Scientist: The target is interleukin-6 from the olive flounder, Paralichthys olivaceus. Its sequence is: APVEYEPTDSPAGDFSGEEQEVTPDLLSASPVWDLIIGVTAHHQKEFEDEFQQEVKYRFLNHYKLSSLPADCPSANFSKEACLQRLAEGLHTYMVLFKHVEKEYPSSSILLHARYHSGALIGLIKEKMRNPGQVTVPTSRQEQQLLQDMDNPSTFHRKMTAHNILRQLHNFLRNGKVAIRKREMPKQKRRKDDGIIPPIHPSYQMT

The starting design is a 71-residue minibinder: MKSVKEMVEISKEFLKNNPELFTDLGKEQLKDLISFAEKGEVKKIELNKKKGKIKFYFKDGHIPRVRFKVN

Backbone model:
């Protein structure tokens, strides 16, 4: 039988404890982040195996990609806006995966990255107040993105494919940090506010 | 000592006259590196026919190379 996976390792049956702090499931704690981040990180080994005699990995910096999703800013950007940016960015990478597939049609990195990106989009939307505001590229936008990545040089297209994976890896690492910062309650730092414990610590959730 | 511009033309002519010495991917790599040199990102190009290498010394310190056959 399918079992609902909730993080329910907390003891059930605390009948009289006053310390019933319910910690919400944090998006940044989902293992999907680490699965995608880990999978995309492996692209560097594949790059080095193929190109180590010709170029170093950091040479990819010369193959700048101008159409990539922006990260969440560290400040002045709400949690909801950050979630929307992350989901929309992942939708953009789902389009860019078509370029990667063209150049590396049997890539297991791509197969897993595509699967886990879809799962992560779903998890992001579950945490949004307004998930319907997440836009996806139109067909015309998709065509423009792929045209911008194309090049008659096979070497150039392979560098572009690896740079897409590298930038996705960075996008995800930065996104996980940005969401984690927004999920952690900000502790009061007033040194003189005569702290009075809450009578009902109703929740430290969100 | 030849300029980067002169070495770009030498590299283009070398590929044109000796395509069989390069892999297909190596030809495309060389075309990319020449393009970077034409954009001003390269400070020195070194063709070593004895060792079968063309090295592109980028201004930021990278030195990618294109290998070709020697006999």
């Amino acid at each position: 039988a399918p079992v609902e996976y909730e993080p329910t390792d907390s003891p059930a049956g605390d009948f009289s404890g006053e310390e019933q702090e319910v910690t919400p499931d944090l998006l940044s704690a989902s293992p999907v982040w680490d699965l995608i981040i880990g999978v995309t990180a492996h692209h560097q080994k594949e790059f080095e195996d193929e190109f180590q005699q010709e170029v170093k990995y950091r040479f990819l910096n010369h193959y700048k990609l101008s159409s990539l999703p922006a990260d969440c800013p560290s400040a002045n950007f709400s949690k909801e806006a950050c979630l929307q940016r992350l989901a929309e960015g992942l939708h953009t990478y789902m389009v860019l995966f078509k370029h990667v597939e063209k150049e590396y049609p049997s890539s297991s990195i791509l197969l897993h990255a595509r699967y886990h990106s879809g799962a992560l989009i779903g998890l992001i939307k579950e945490k949004m107040r307004n998930p319907g505001q997440v836009t996806v590229p139109t067909s015309r936008q998709e065509q423009q993105l792929l045209q911008d990545m194309d090049n008659p040089s096979t070497f150039h297209r392979k560098m572009t494919a690896h740079n897409i994976l590298r930038q996705l890896h960075n996008f995800l690492r930065n996104g996980k940090v940005a969401i984690r910062k927004r999920e952690m309650p900000k502790q009061k730092r007033r040194k003189d506010d005569g702290i009075i414990p809450p009578i009902h610590p109703s929740y430290q959730m969100t | 000592m030849k300029s980067v511009k002169e070495m770009v033309e030498i590299s283009k002519e070398f590929l044109k006259n000796n395509p069989e010495l390069f892999t297909d991917l190596g030809k495309e790599q060389l075309k990319d590196l020449i393009s970077f040199a034409e954009k001003g990102e390269v400070k020195k190009i070194e063709l070593n026919k004895k060792k079968g290498k063309i090295k592109f010394y980028f201004k930021d310190g990278h030195i990618p190379r294109v290998r070709f056959k020697v006999n």

Where does it sit?

Colleague: On a patch formed by target F59, H62, Y63 and F155, bordered by polar residues such as Q53, E54, R58, S153 and T154. The binder covers it with its second helix, two strands and nearby loops. All structures and binding effects here are model predictions, and experiments might show something different.

Scientist: For the first round, rate the binder substitutions D32S+H62W+R67H: do they help, hurt or change nothing?

Colleague: They hurt predicted binding badly. In the starting binder, D32 hydrogen-bonds to target Y63 and S153, the binder's own H62 rests against target R58 and F59, and R67 hydrogen-bonds to target Q53. The variant cannot be placed reliably, so its contacts offer no explanation. The starting design remains the parent sequence, meaning the best so far, on which each round builds.

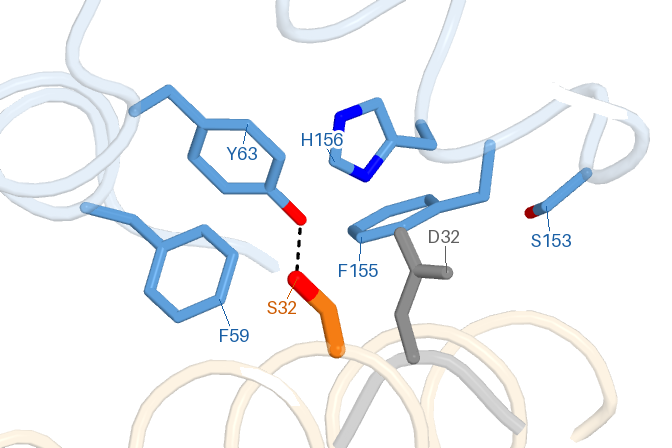
Binder D32S near target Y63, S153 and F155, with the old side chain gray, the new one orange and target residues blue. In every panel, a dashed line is a polar contact in that particular model; only those that persist from model to model count as bonds in the text.

Scientist: Is L25S+E41K+H62D an improvement or a regression over the parent sequence?

Colleague: A predicted regression. Binder D62 gains a salt bridge to target R58 and a hydrogen bond to target H62. But S25 gives up leucine's packing against target T154 and F155, and K41 only grazes target H62, where glutamate makes a hydrogen bond. Those losses may outweigh the new charge pair.

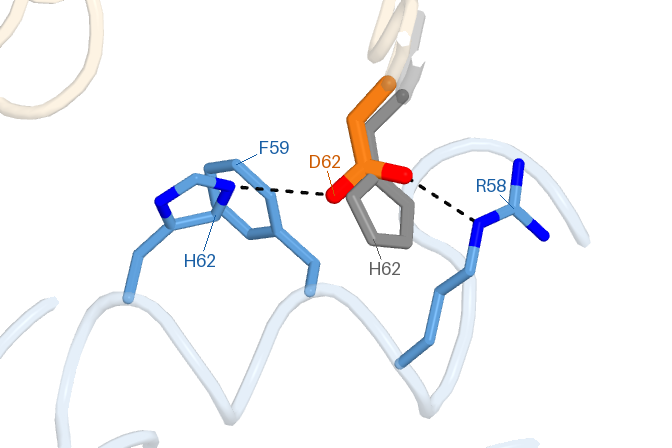
Binder H62D beside target R58, F59 and H62.

Scientist: Could D60Y+P64N give the binder a tighter hold?

Colleague: No, the modelled hold is looser, with no trustworthy placement. In the parent sequence, D60 hydrogen-bonds to target H62 and P64 lies against target F59. Proline offers a nonpolar ring and stiffens its loop, so asparagine may cost both packing and shape, though the tyrosine could also be responsible.

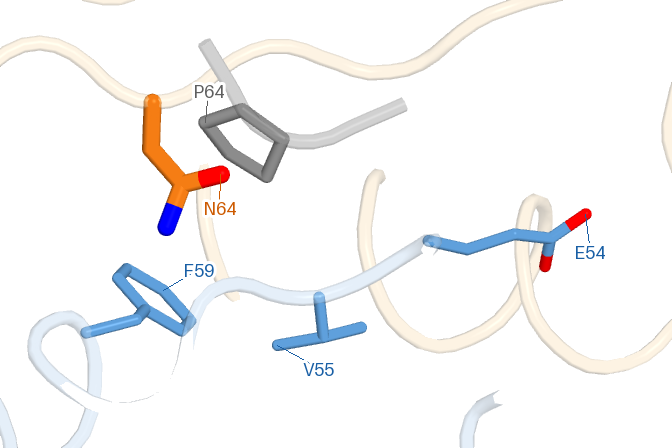
Binder P64N with target E54, V55 and F59.

Scientist: Could D32L+E41W weaken the interaction?

Colleague: Yes, it is predicted to weaken it greatly. Both binder acids accept hydrogen bonds, D32 from target Y63 and S153, and E41 from target H62. Leucine and tryptophan side chains cannot take over that role. That is a plausible cause, but where this variant sits is uncertain.

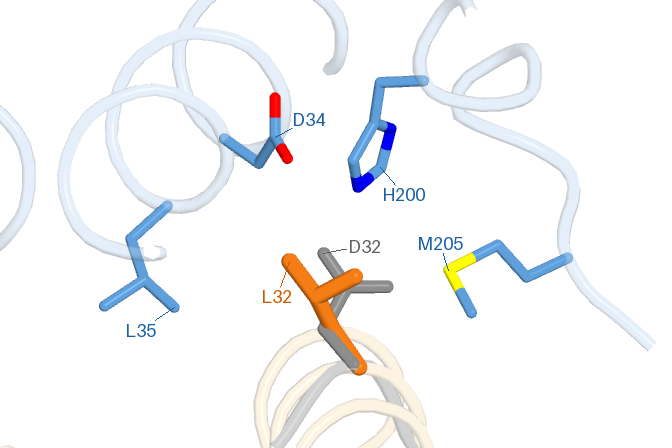
Binder D32L, with the earlier binder overlaid on the new pose, near target D34, L35, H200 and M205.

Scientist: Can you tell me whether E28D+F36W+D60L tends to improve or spoil binding?

Colleague: In the predictions it seems to do neither. Binder D28 adds hydrogen bonds to target T154, and W36 keeps the aromatic packing while hydrogen-bonding to target Y63. Meanwhile, binder positions 60 and 41 lose their hydrogen bonds to target H62. Gains and losses may cancel, and the parent sequence stays.

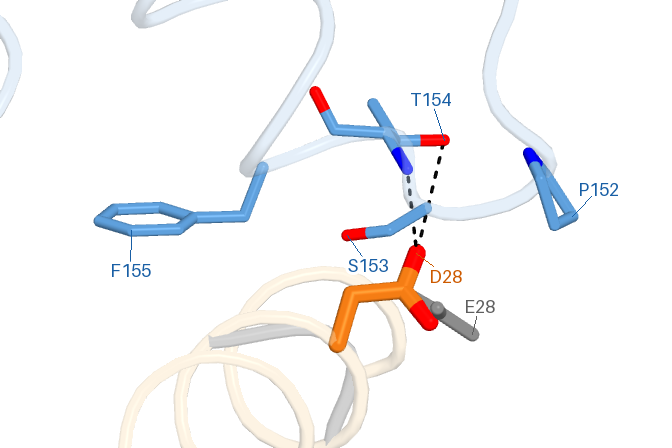
Binder E28D beside target P152, S153, T154 and F155.

Scientist: Before L25G+E28H+R67Q goes on an order sheet, does it hurt binding?

Colleague: Yes, predicted binding suffers severely, and no dependable pose emerges. In the parent sequence, L25 covers target T154 and F155, E28 leans on target S153, and R67 reaches target Q53. Glycine removes the packing side chain and tends to loosen helices, but its share of the damage is unknown.

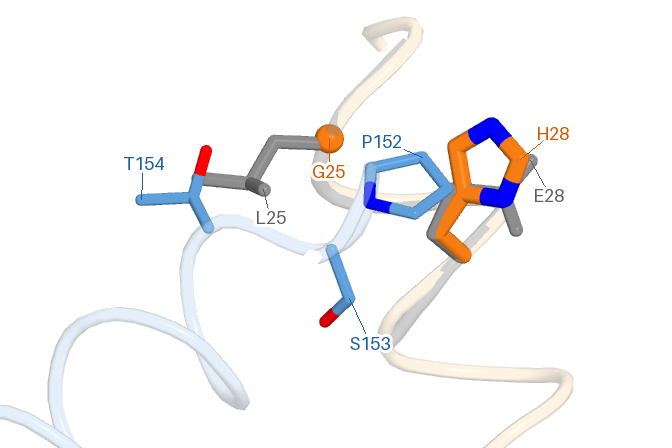
Binder L25G+E28H, with the earlier binder overlaid on the new pose, near target P152, S153 and T154.

Scientist: How would you rate L25E+D60L+R65Y: helpful, harmful or neutral?

Colleague: Very harmful, as computed. It puts a charge where binder L25 meets target F155, removes the acid that bonds to target H62, and replaces the arginine that bonds to target Q53's backbone. The new contacts are too uncertain to interpret. D60L also appears in the neutral round, so I suspect the other substitutions or the combination.

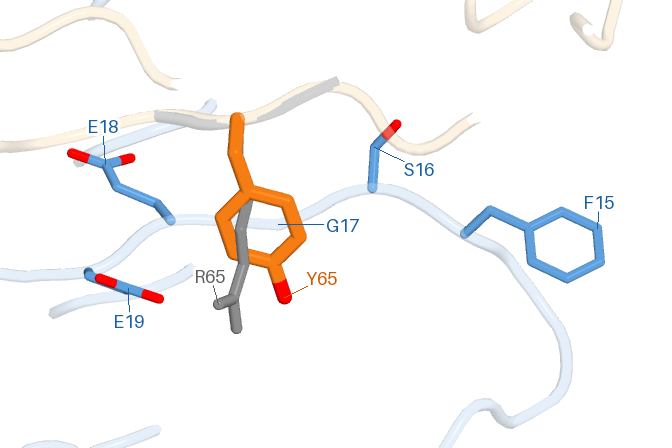
Binder R65Y, with the earlier binder overlaid on the new pose, near target F15 through E19.

Scientist: Compared with the parent sequence, is D32Y+H62D a step forward or back?

Colleague: A long step back in predicted binding, with no convincing placement. A bulky tyrosine may fit poorly where binder D32 bonds to target Y63 and S153. H62D also features in an earlier regression, however, and neither round isolates it.

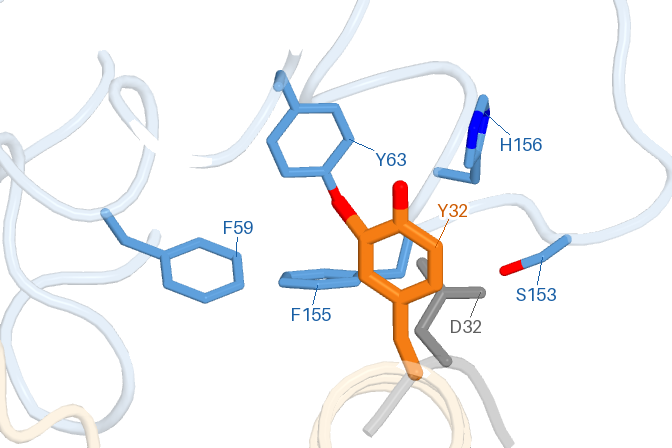
Binder D32Y among target F59, Y63, S153, F155 and H156.

Scientist: Could E28D+D32E tighten the binder's hold?

Colleague: Yes, the predicted hold is far tighter, and this becomes the parent sequence. Binder E32 keeps the hydrogen bond to target Y63, trades the one to S153 for one to H156, and nestles against target Y63, F155 and H156. The shorter binder D28 still touches target S153 and adds a hydrogen bond to T154's backbone.

Both charges are unchanged, which suggests that reach matters: glutamate's extra methylene extends the acid and adds packing surface. E28D also occurs in the neutral round, but with different partners, so the credit belongs to the pair.

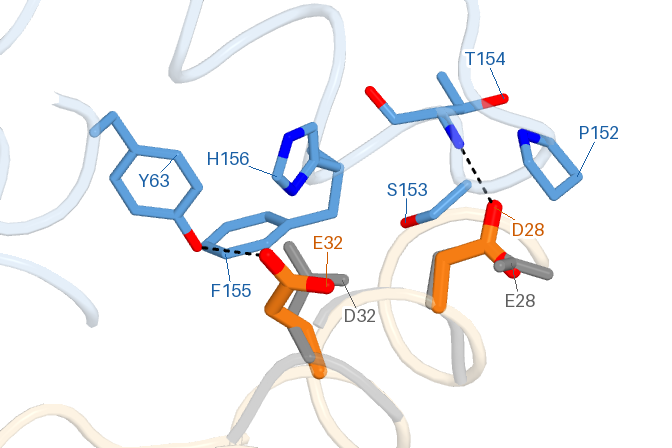
Binder E28D+D32E with target Y63, S153, T154, F155 and H156.

Scientist: Might F36Y+P64Y weaken the interaction?

Colleague: Yes, the model has it much weaker. Both tyrosines hydrogen-bond to target H62, and binder Y64 also bonds to target R58's backbone. Yet binder position 36 leaves target Y63, L25 moves from target T154 and F155 to E54, and D28 stops resting on target S153. The added bulk seems to shift the binder, trading established packing for new hydrogen bonds.

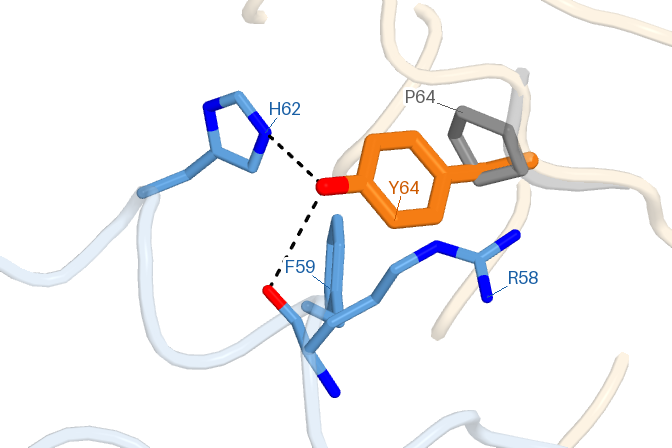
Binder P64Y, with the earlier binder overlaid on the new pose, near target R58, F59 and H62.

Scientist: Does D28Q+F58M+H62E tend to improve binding or spoil it?

Colleague: It is expected to spoil it badly. Binder Q28 hydrogen-bonds to target T154 and F155, and E62 forms a salt bridge with target R58. But binder positions 58 and 62 both lose touch with target F59, and E32 no longer lies against target Y63. Polar gains apparently do not repay lost packing on these rings.

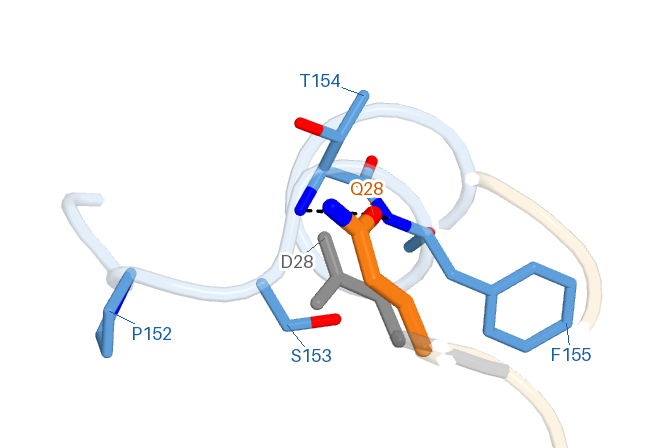
Binder D28Q beside target P152, S153, T154 and F155.

Scientist: Before I consider ordering E9K+H62P+R65I, does it hurt binding?

Colleague: No, it helps predicted binding, and all three substitutions carry forward. Binder P62 sits against target R58 and F59 as histidine does. I65 keeps both the packing and the backbone-to-backbone hydrogen bond with target E54, while K9 makes no lasting contact. The contacts don't explain the gain. Proline might steady the loop, and isoleucine generally suits a strand.

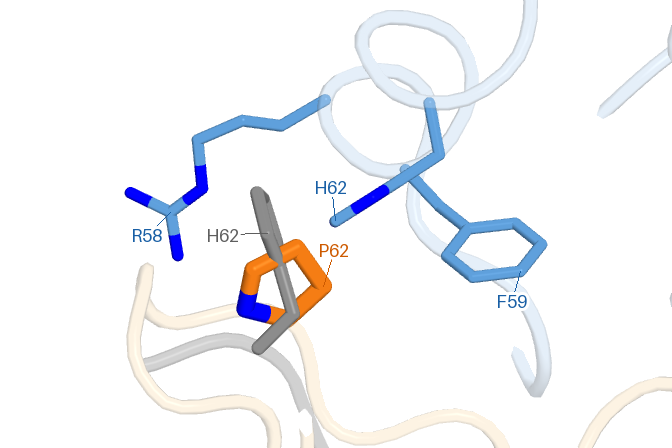
Binder H62P beside target R58, F59 and H62.

Scientist: Rate D24E+E38K+K53I: helps, hurts or neutral?

Colleague: It helps slightly in the predictions and becomes the parent sequence. None of these binder positions consistently touches the target, before or after. Elsewhere, binder R67 exchanges a salt bridge with target E54 for a hydrogen bond to target Q53's backbone. Any benefit is presumably indirect.

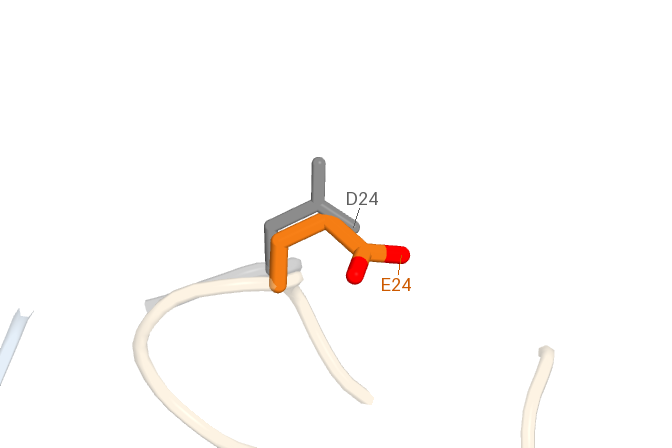
Binder D24E, with no target residue near enough to draw.

Scientist: For binding, is K31L+N48D an improvement or a regression?

Colleague: A slight computed improvement, so both are kept. Neither binder position has a steady partner on the target in either version, so contacts leave this unexplained. Leucine suits a helix and the pair makes the binder more negative, but either explanation is a guess.

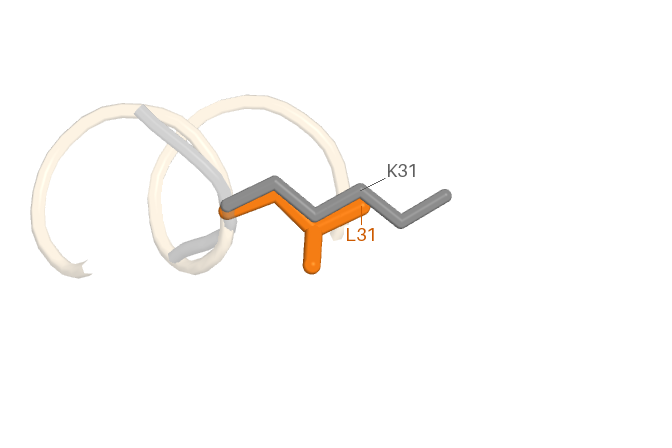
Binder K31L, with no target residue within drawing distance.

Scientist: Could D28S+D60R+I65H give a firmer grip on the target?

Colleague: No, the predicted grip is looser, and the parent sequence stays. Binder S28 hydrogen-bonds along target S153 to F155, and H65 preserves the contacts with target E54. However, R60 loses aspartate's bond to target H62, and neighboring binder G61 loses its backbone bond to target R58. A long, positive side chain near that arginine may unsettle the loop.

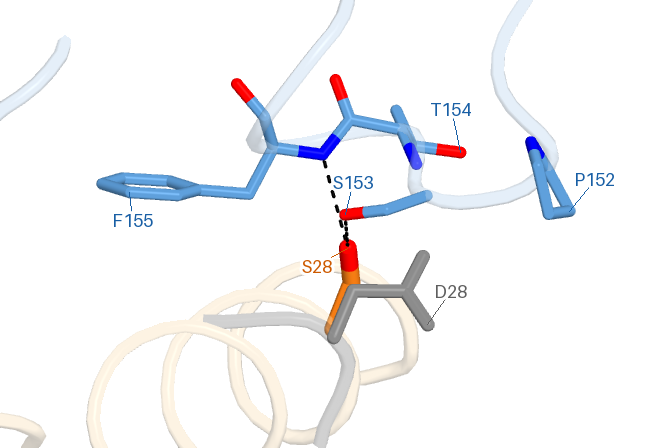
Binder D28S beside target P152, S153, T154 and F155.

Scientist: Could L33F+P64V weaken the interaction?

Colleague: Yes, a large weakening is predicted. Both new side chains still meet target F59, with F33 also reaching target F155 and V64 reaching target V55. But binder P62 comes away from target F59, and G61 loses its bond to target R58. Crowding by phenylalanine or the loss of proline's rigidity may displace that loop.

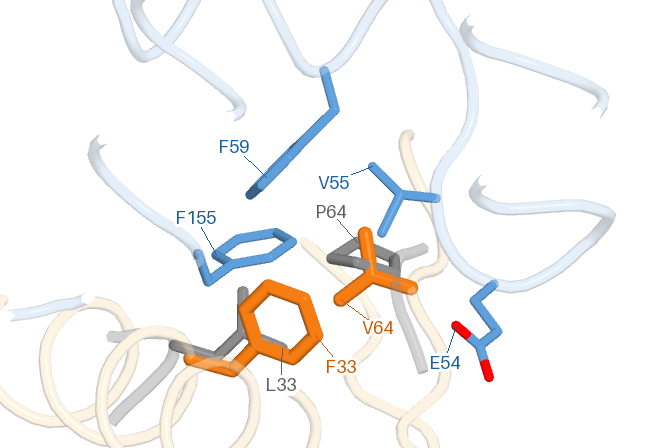
Binder L33F+P64V with target E54, V55, F59 and F155.

Scientist: Which design comes out best overall?

Colleague: The one carrying E9K+D24E+E28D+K31L+D32E+E38K+N48D+K53I+H62P+R65I. Its predicted binding is far better than the starting design's, and its interface is modelled with confidence. Its sequence is: MKSVKEMVKISKEFLKNNPELFTELGKDQLLELISFAKKGEVKKIELDKKKGIIKFYFKDGPIPIVRFKVN

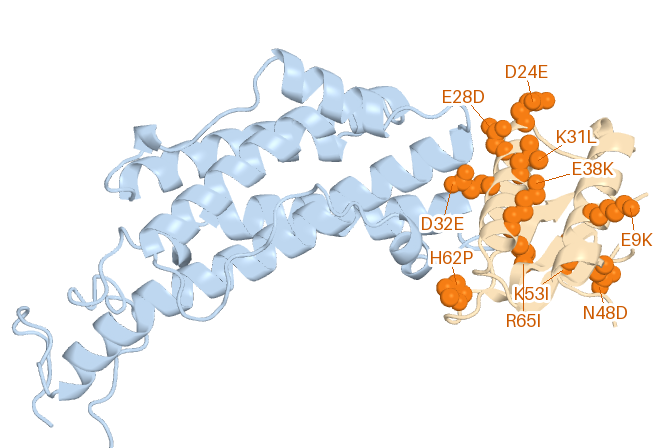
The whole final complex, with the target pale blue, the binder pale orange and side chains that differ from the start as orange spheres.

Scientist: So what does this target want from a binder?

Colleague: The predictions favor close nonpolar packing on its aromatic patch. Binder L33, F36, F58, P62 and P64 gather around target F59, F36 also meets target H62 and Y63, and L25 covers target T154 and F155.

Around that, they favor acids of suitable length: binder E32 reaching target Y63 and H156, D28 at target T154's backbone, and E41 and D60 at target H62. Binder position 65 bonds to target E54 through its backbone, and isoleucine is compatible with that.

Since substitutions come in groups, the warnings are inferences. The predictions disfavor variants that make binder L25 small or polar, remove the acid at 32, or replace P64. They also argue against gaining hydrogen bonds or salt bridges at the cost of packing against target F59, Y63 and F155.